Fitting a nanobody to a ketopantoate reductase C-terminal domain

A glutamate on one of the target's helices sat at the heart of this binding site, meeting charged, polar and greasy side chains from the starting nanobody. The target was a ketopantoate reductase C-terminal domain-containing protein from Actinomycetes. Every structure and outcome described here was computed, and none was measured.

Target sequence: MTVTEPDDIWATLWAKFLMVVPVGSLGAATGGATIGELRSRSGTRQLLIAGMREIYEAGLGLGIFLPDDAVDTAMGLVDRQSAGVTTSLQRDILTGRRSELDAWTGAAVRLAHDAGLSAPVHELLYELLAIRESRAAEAA

Starting nanobody: QVQLVESGGGLVQPGRSLRLSCAASGYDVSKDRSAWYRQAPGKQRELVASIFNDGYTLYADSVKGRFTISRDNGKNTVYLQMNSLKPEDTAVYYCNVGGGRYWGQGTQVTVSS

Here is the predicted structure of the unmutated complex.
């Protein structure tokens, strides 16, 4: 029986980060797409996977242990959600009341850069979301 | 027993090319991610490139456009084509598979006038 090491707290946090940020960012960038919409269309499914890989490589590059199958595990969780689910992250970004954009999508970009990598999926999503958030703030 | 054997390193002049190979035994490189890392003296080891089981690739910013990772599943081998080499590419290059578990012994690449 395998026991989780105490210093795996970073791995646990990164596993959550790896799933939530690409799903929430893409959900916001698409104007509120549900998890069912994102996972079932091949193009957006591949963007989810690519975004998760950016965070995975950033984690490994920063010395965080992540299992070989961390991206597969995250997509498995995505596949098991009810199709109508949206994340709190995407809803927060879309309402403009309090931007989580810098704290989450921006963090994925910064952590990749700290690891010497680019994060083109999250960089693109960040730029698109910055415009959407500005528009939402104006409309309020 | 998993063994990874890197080859193809050497001393080259700036602007030249090298192709690194990583022949794997005891591990199927088609199963998941394969990667090349490098470590220069006094620096931390850094990702150079990775390739996932579906062919998707990621590159460090410093090598994007110059280096290409590829894989031949039939030969159980991972490659790194390094074009337009610069002195800052000087490092020991390591092959990595198994999500960080298995490492080769490294091959030296030196780029110097």
């Amino acid at each position: 029986m395998t026991v989780t090491e105490p210093d795996d707290i970073w791995a646990t946090l990164w596993a959550k980060f790896l799933m939530v940020v690409p799903v929430g960012s893409l959900g916001a960038a698409t104007g509120g797409a549900t998890i069912g919409e994102l996972r079932s269309r091949s193009g957006t499914r591949q963007l989810l996977i690519a975004g998760m890989r950016e965070i995975y490589e950033a984690g490994l590059g920063l010395g965080i242990f992540l299992p070989d199958d961390a991206v597969d595990t995250a997509m498995g969780l995505v596949d098991r959600q009810s199709a109508g689910v949206t994340t709190s992250l995407q809803r927060d970004i879309l309402t403009g009341r309090r931007s989580e954009l810098d704290a989450w999508t921006g963090a994925a970009v910064r952590l990749a850069h700290d690891a010497g990598l680019s994060a083109p999926v999250h960089e693109l999503l960040y730029e698109l979301l910055a415009i959407r958030e500005s528009r939402a703030a104006e409309a309020a | 027993q998993v063994q990874l054997v890197e080859s193809g390193g050497g001393l080259v002049q700036p602007g030249r090319s090298l192709r690194l190979s990583c022949a794997a035994s005891g591990y199927d490189v088609s199963k998941d991610r394969s990667a090349w890392y490098r470590q220069a003296p006094g620096k931390q080891r850094e990702l150079v490139a990775s390739i996932f089981n579906d062919g998707y690739t990621l590159y460090a910013d410093s090598v994007k456009g110059r280096f290409t990772i590829s894989r031949d599943n039939g030969k159980n081998t991972v490659y790194l084509q390094m074009n337009s080499l610069k002195p800052e590419d000087t490092a020991v290059y390591y092959c990595n598979v198994g999500g960080g578990r298995y490492w080769g012994q490294g091959t030296q690449v030196t780029v110097s006038s």

Residues are numbered sequentially along each chain, without an antibody numbering scheme. The glutamate was target Glu57, which shared a helical surface with Arg53, Glu54, Tyr56 and Leu60. Target loops supplied Phe65 and Asp68 in one patch and Gly116, Leu117 and Ser118 in another. The binder met this site with both its CDR loops and its framework. Each step changed the parent, meaning the best design so far.

Step 1. Gly99→Pro changed a binder CDR3 residue whose backbone hydrogen-bonded to target Asp68. In this variant, predicted recognition of the target was poorer. Proline rested against Asp68 without the hydrogen bond, and binder Arg33 lost its packing against target Tyr56. Proline has no backbone NH to donate and restricts a loop's shape, either of which could explain the loss. The parent was kept.

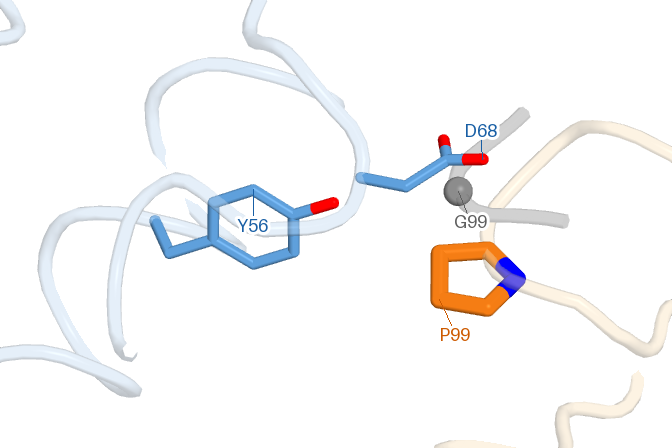
Gly99→Pro near target Tyr56 and Asp68, with the old residue in gray, the new one in orange and target residues in blue. These views use one predicted model apiece and draw its polar contacts as dashes; the text counts only contacts that most of the models share.

Step 2. Asp54→Glu lengthened the binder CDR2 side chain that formed a salt bridge with target Arg53. Set against the parent, the variant was predicted to be far inferior at binding. It could not be placed reliably on the target, and it was dropped. Since the charge was unchanged, the site probably depended on aspartate's particular reach or shape.

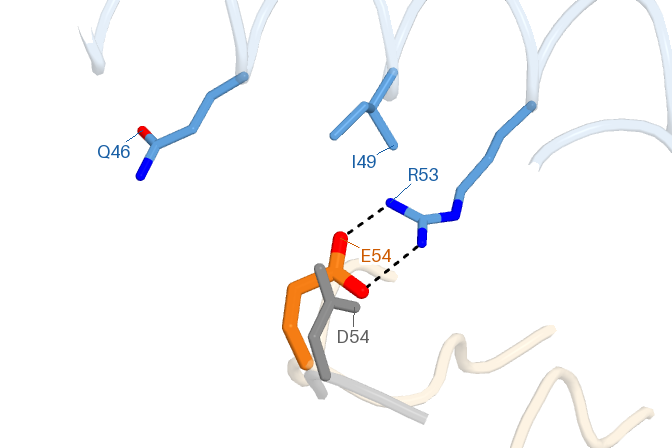
Asp54→Glu with target Gln46, Ile49 and Arg53.

Step 3. Leu58→Phe replaced a binder CDR2 leucine that lay against target Arg53 and Glu57. Modelled binding with this change improved. The ring contacted target Glu54, Glu57 and Leu117, suggesting that a broader, flatter side chain better spanned the space between helix and loop. This variant became the parent.

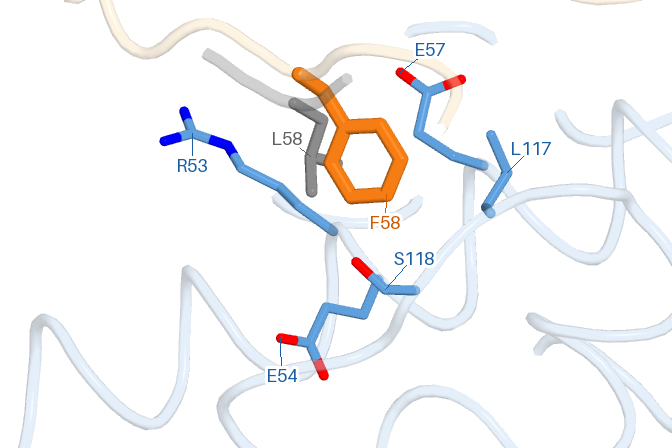
Leu58→Phe among target Arg53, Glu54, Glu57, Leu117 and Ser118.

Step 4. Asp54→Lys reversed the charge of the binder's salt-bridge partner for target Arg53. Predicted binding of the target after this change deteriorated sharply. No dependable bound arrangement emerged, plausibly because an attraction had given way to neighbouring positive charges. Asp54 stayed.

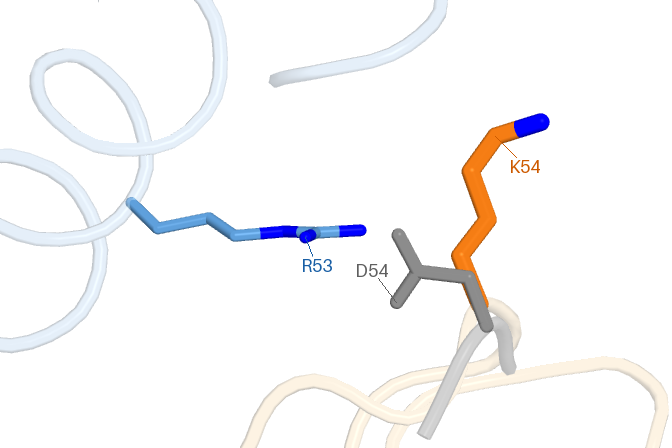
Asp54→Lys, overlaid on the parent's pose, beside target Arg53.

Step 5. Arg33→Val and Asp54→Tyr came together. Binder Arg33, in CDR1, had lain against target Tyr56 and formed a salt bridge with Glu57, while binder Asp54 had paired with target Arg53. In the double variant, computed recognition of the target was far poorer. The complex was too uncertain to read contacts from. Neither replacement could form a salt bridge, a likely cause, though the damage could not be divided between them. Both were discarded.

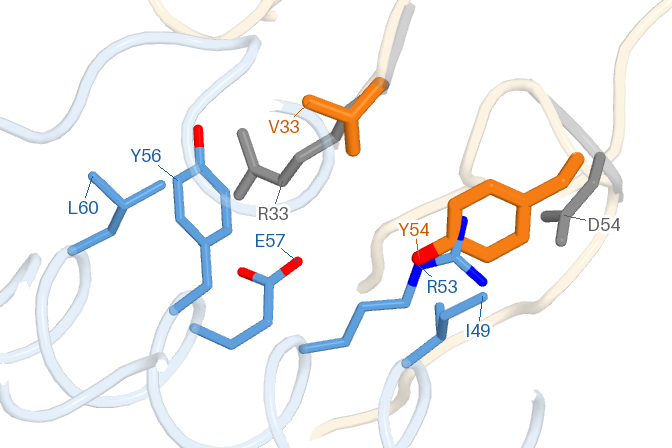
Arg33→Val and Asp54→Tyr, overlaid on the parent's pose, with target Ile49, Arg53, Tyr56, Glu57 and Leu60.

Step 6. Asp32→Gly in CDR1 was paired with Phe52→Tyr in CDR2. Binder Asp32 had sat near the similarly negative target Asp68, and binder Phe52 had covered target Arg53, Tyr56 and Glu57. Compared with the parent, this variant showed superior predicted binding. Tyr52 kept the ring's contacts and added a hydrogen bond to Glu57, while Gly32 only grazed Asp68. The gain may have come from the new bond, from reduced charge repulsion, or from both. Both changes entered the parent.

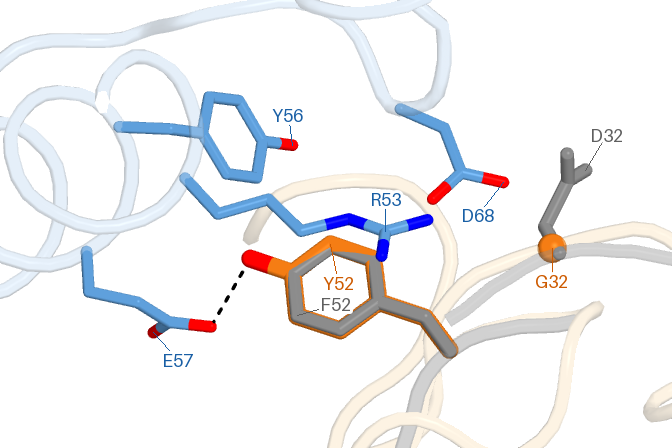
Asp32→Gly and Phe52→Tyr with target Arg53, Tyr56, Glu57 and Asp68.

Step 7. Gly32→Arg and Tyr52→Ala altered the same binder positions, the glycine at the fringe of target Asp68 and the tyrosine lying over the helix and bonded to target Glu57. Binding with this pair was predicted to worsen greatly. Arg32 made little contact with Asp68 despite its opposite charge, and Ala52 scarcely reached target Arg53. Losing the ring and its hydroxyl was the likelier cause, although neither change was tried alone. The parent stood.

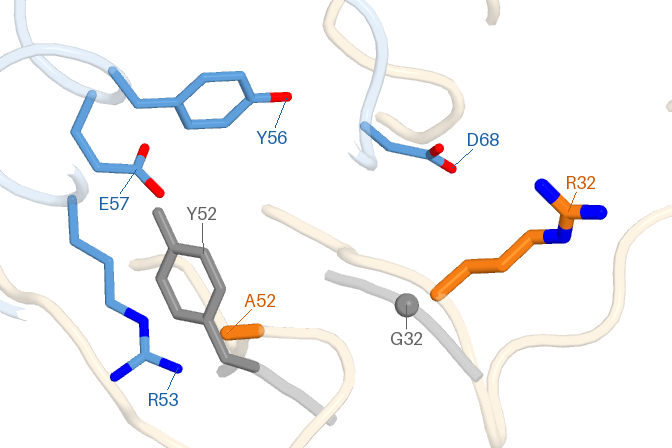
Gly32→Arg and Tyr52→Ala with target Arg53, Tyr56, Glu57 and Asp68.

Step 8. Tyr59→Phe removed the hydroxyl from a binder CDR2 residue that brushed target Leu117. Modelled binding of the target afterwards remained comparable. Phenylalanine touched Leu117 just as lightly, so the hydroxyl seemed to contribute little. The parent kept Tyr59.

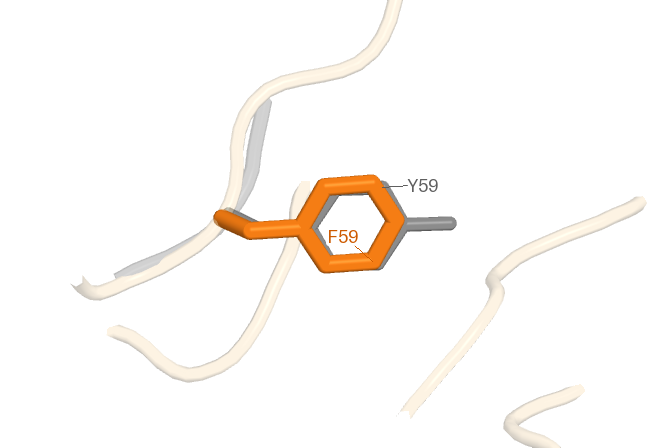
Tyr59→Phe, with no target residue near enough to be drawn.

Step 9. Gly100→Pro changed a binder CDR3 residue that had no consistent contact with the target. In this variant, predicted recognition was better. Proline settled against target Phe65, and the backbone hydrogen bond from binder Gly99 to target Asp68, absent in the immediate parent, returned. The proline ring offered Phe65 a nonpolar partner and may also have steadied the loop in a useful shape. Pro100 was carried forward.

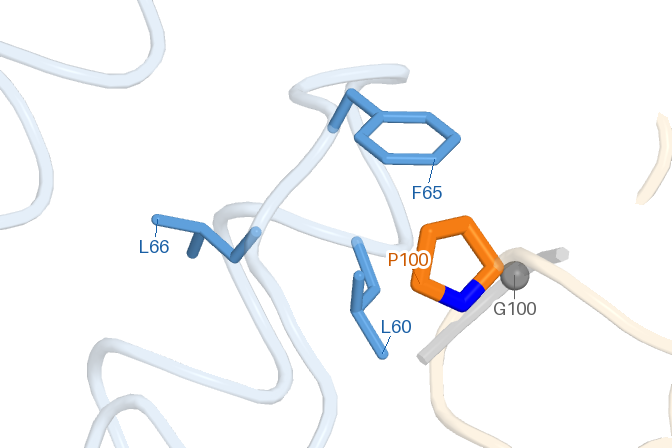
Gly100→Pro with target Leu60, Phe65 and Leu66.

Step 10. Arg33→Asn replaced the binder arginine that leaned on target Tyr56 and paired with Glu57. Against the parent, the variant's computed binding was far inferior. Asn33 hydrogen-bonded to the backbone of target Asp68 instead. Elsewhere, binder Tyr52 regained contact with target Tyr56, and binder Phe58, which in this parent touched target Arg53, traded that contact for Leu117. These adjustments apparently could not make up for arginine's charge and reach, and Arg33 stayed.

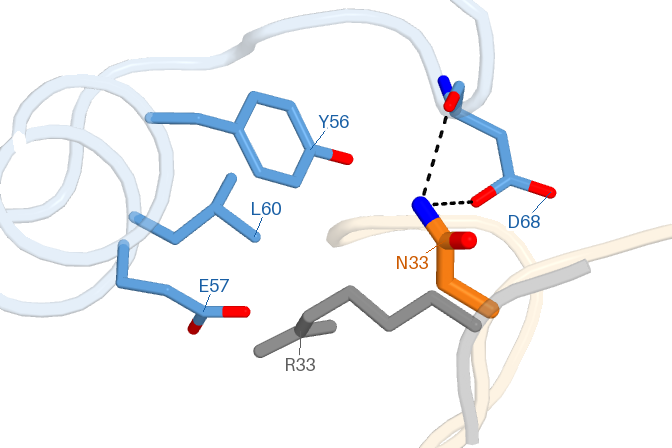
Arg33→Asn with target Tyr56, Glu57, Leu60 and Asp68.

Step 11. Asp54→Tyr and Gly99→Tyr put rings at the binder positions that formed the salt bridge to target Arg53 and the backbone hydrogen bond to target Asp68. Predicted binding with these changes worsened severely. The variant had no trustworthy placement and was set aside. Losing Asp54 could have been enough, judging by earlier steps, so the effect of Tyr99 itself remained unknown.

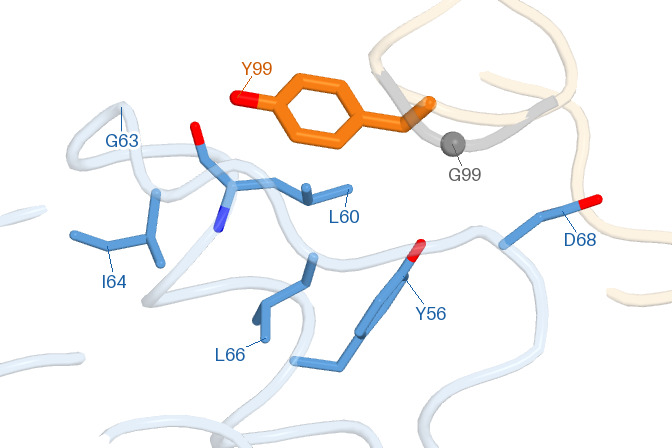
Gly99→Tyr, overlaid on the parent's pose, with target Tyr56, Leu60, Gly63, Ile64, Leu66 and Asp68.

Step 12. Tyr27→Phe took the hydroxyl from a binder CDR1 residue that hydrogen-bonded to target Asp68 in the parent. Binding after this change was expected to remain comparable. Phe27 lost the bond and made only glancing contact with Asp68. Perhaps the bond was worth little because water could serve as a substitute partner. Tyr27 was retained.

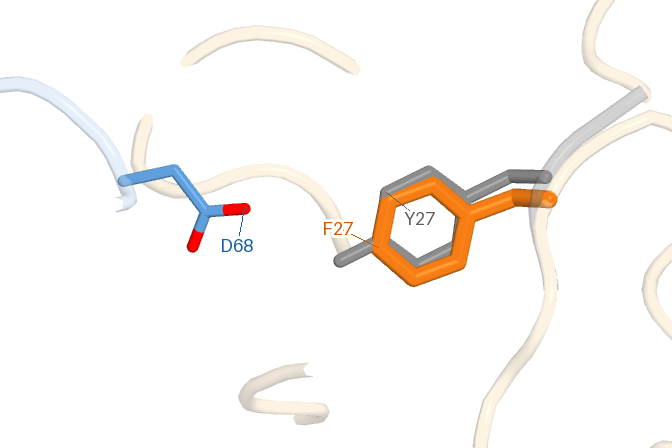
Tyr27→Phe beside target Asp68.

Step 13. Ser50→Asp replaced a binder CDR2 serine that hydrogen-bonded to target Glu57. In this variant, modelled recognition of the target was far poorer. No convincing complex formed, probably because a hydrogen-bond donor had become a negative charge right beside the glutamate. The parent was unchanged.

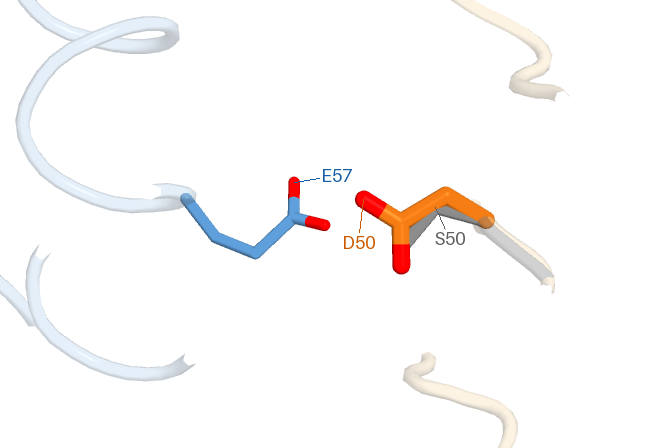
Ser50→Asp, overlaid on the parent's pose, beside target Glu57.

Step 14. Gly99→Asn added a polar side chain where the binder's backbone bonded to target Asp68. Set beside the parent, the variant was inferior in predicted binding. Asn99 touched target Leu60, but the hydrogen bonds to Asp68 from both this position and binder Tyr27 disappeared. Asparagine has the backbone NH that proline lacks, so their shared failure suggested that glycine's small size or conformational freedom mattered. Gly99 stayed.

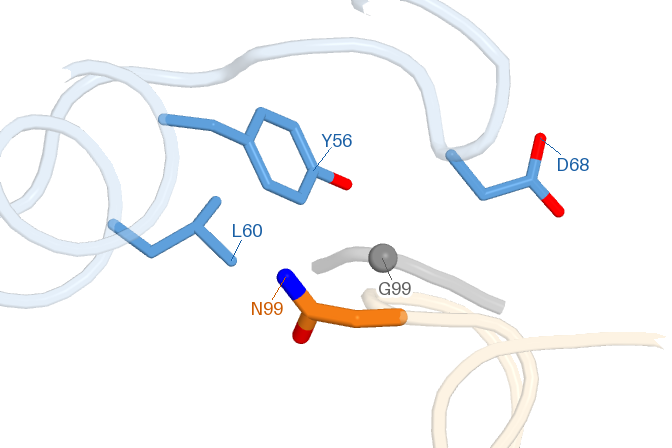
Gly99→Asn with target Tyr56, Leu60 and Asp68.

Step 15. Tyr52→Thr and Phe58→Leu exchanged two binder rings for smaller side chains. Both rings had rested on target Arg53 and Glu57, with Tyr52 also hydrogen-bonding to Glu57 and Phe58 reaching Glu54. Computed binding with this pair worsened greatly, and the binder's position became uncertain. Leucine had already proved less favorable at position 58, and losing the tyrosine probably compounded that, though its share was not isolated. Neither change was kept.

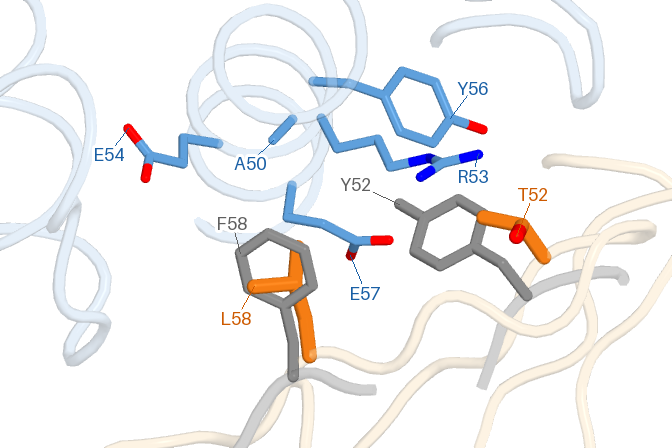
Tyr52→Thr and Phe58→Leu with target Ala50, Arg53, Glu54, Tyr56 and Glu57.

The best design was the one made in step 9, carrying Asp32→Gly, Phe52→Tyr, Leu58→Phe and Gly100→Pro. Its predicted binding was far better than that of the starting nanobody, and its interface was modelled with confidence.

Final nanobody: QVQLVESGGGLVQPGRSLRLSCAASGYDVSKGRSAWYRQAPGKQRELVASIYNDGYTFYADSVKGRFTISRDNGKNTVYLQMNSLKPEDTAVYYCNVGGPRYWGQGTQVTVSS

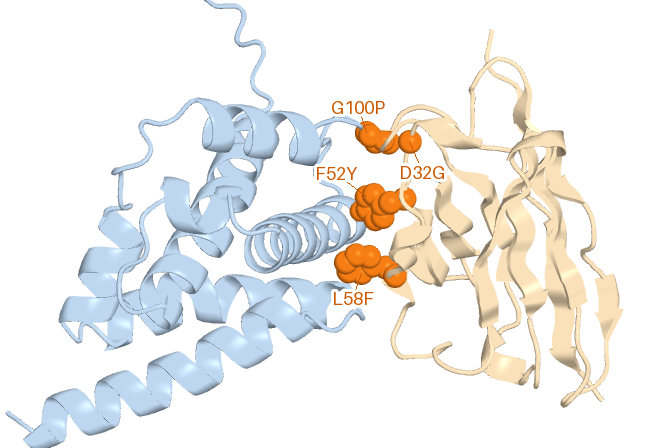
The whole final complex, with the target in pale blue, the binder in pale orange and side chains that differ from the start as orange spheres.

Overall, the predictions favored a binder built around target Glu57 and Arg53. Glu57 was best served by a long, positive arginine at binder position 33 and by neutral hydroxyls from Ser50 and Tyr52. Arg53 called for aspartate at binder position 54, where even glutamate fared badly. Aromatic rings at binder positions 52 and 58 covered the helix, and in CDR3 the preferred pairing was glycine at 99, its backbone bonded to target Asp68, with proline at 100 against target Phe65.

Other contacts in the final model were never varied: binder Tyr56 against target Ala50 and Arg53, framework Leu47 against target Leu117, and framework Asp61 bonded to target Gly116 and Ser118. The hydroxyls of binder Tyr27 and Tyr59 appeared dispensable. The predictions argued against disturbing either salt bridge, shrinking the rings over the helix, replacing Gly99, or placing an acid at binder position 50 and possibly at 32, where the target already presented a negative charge.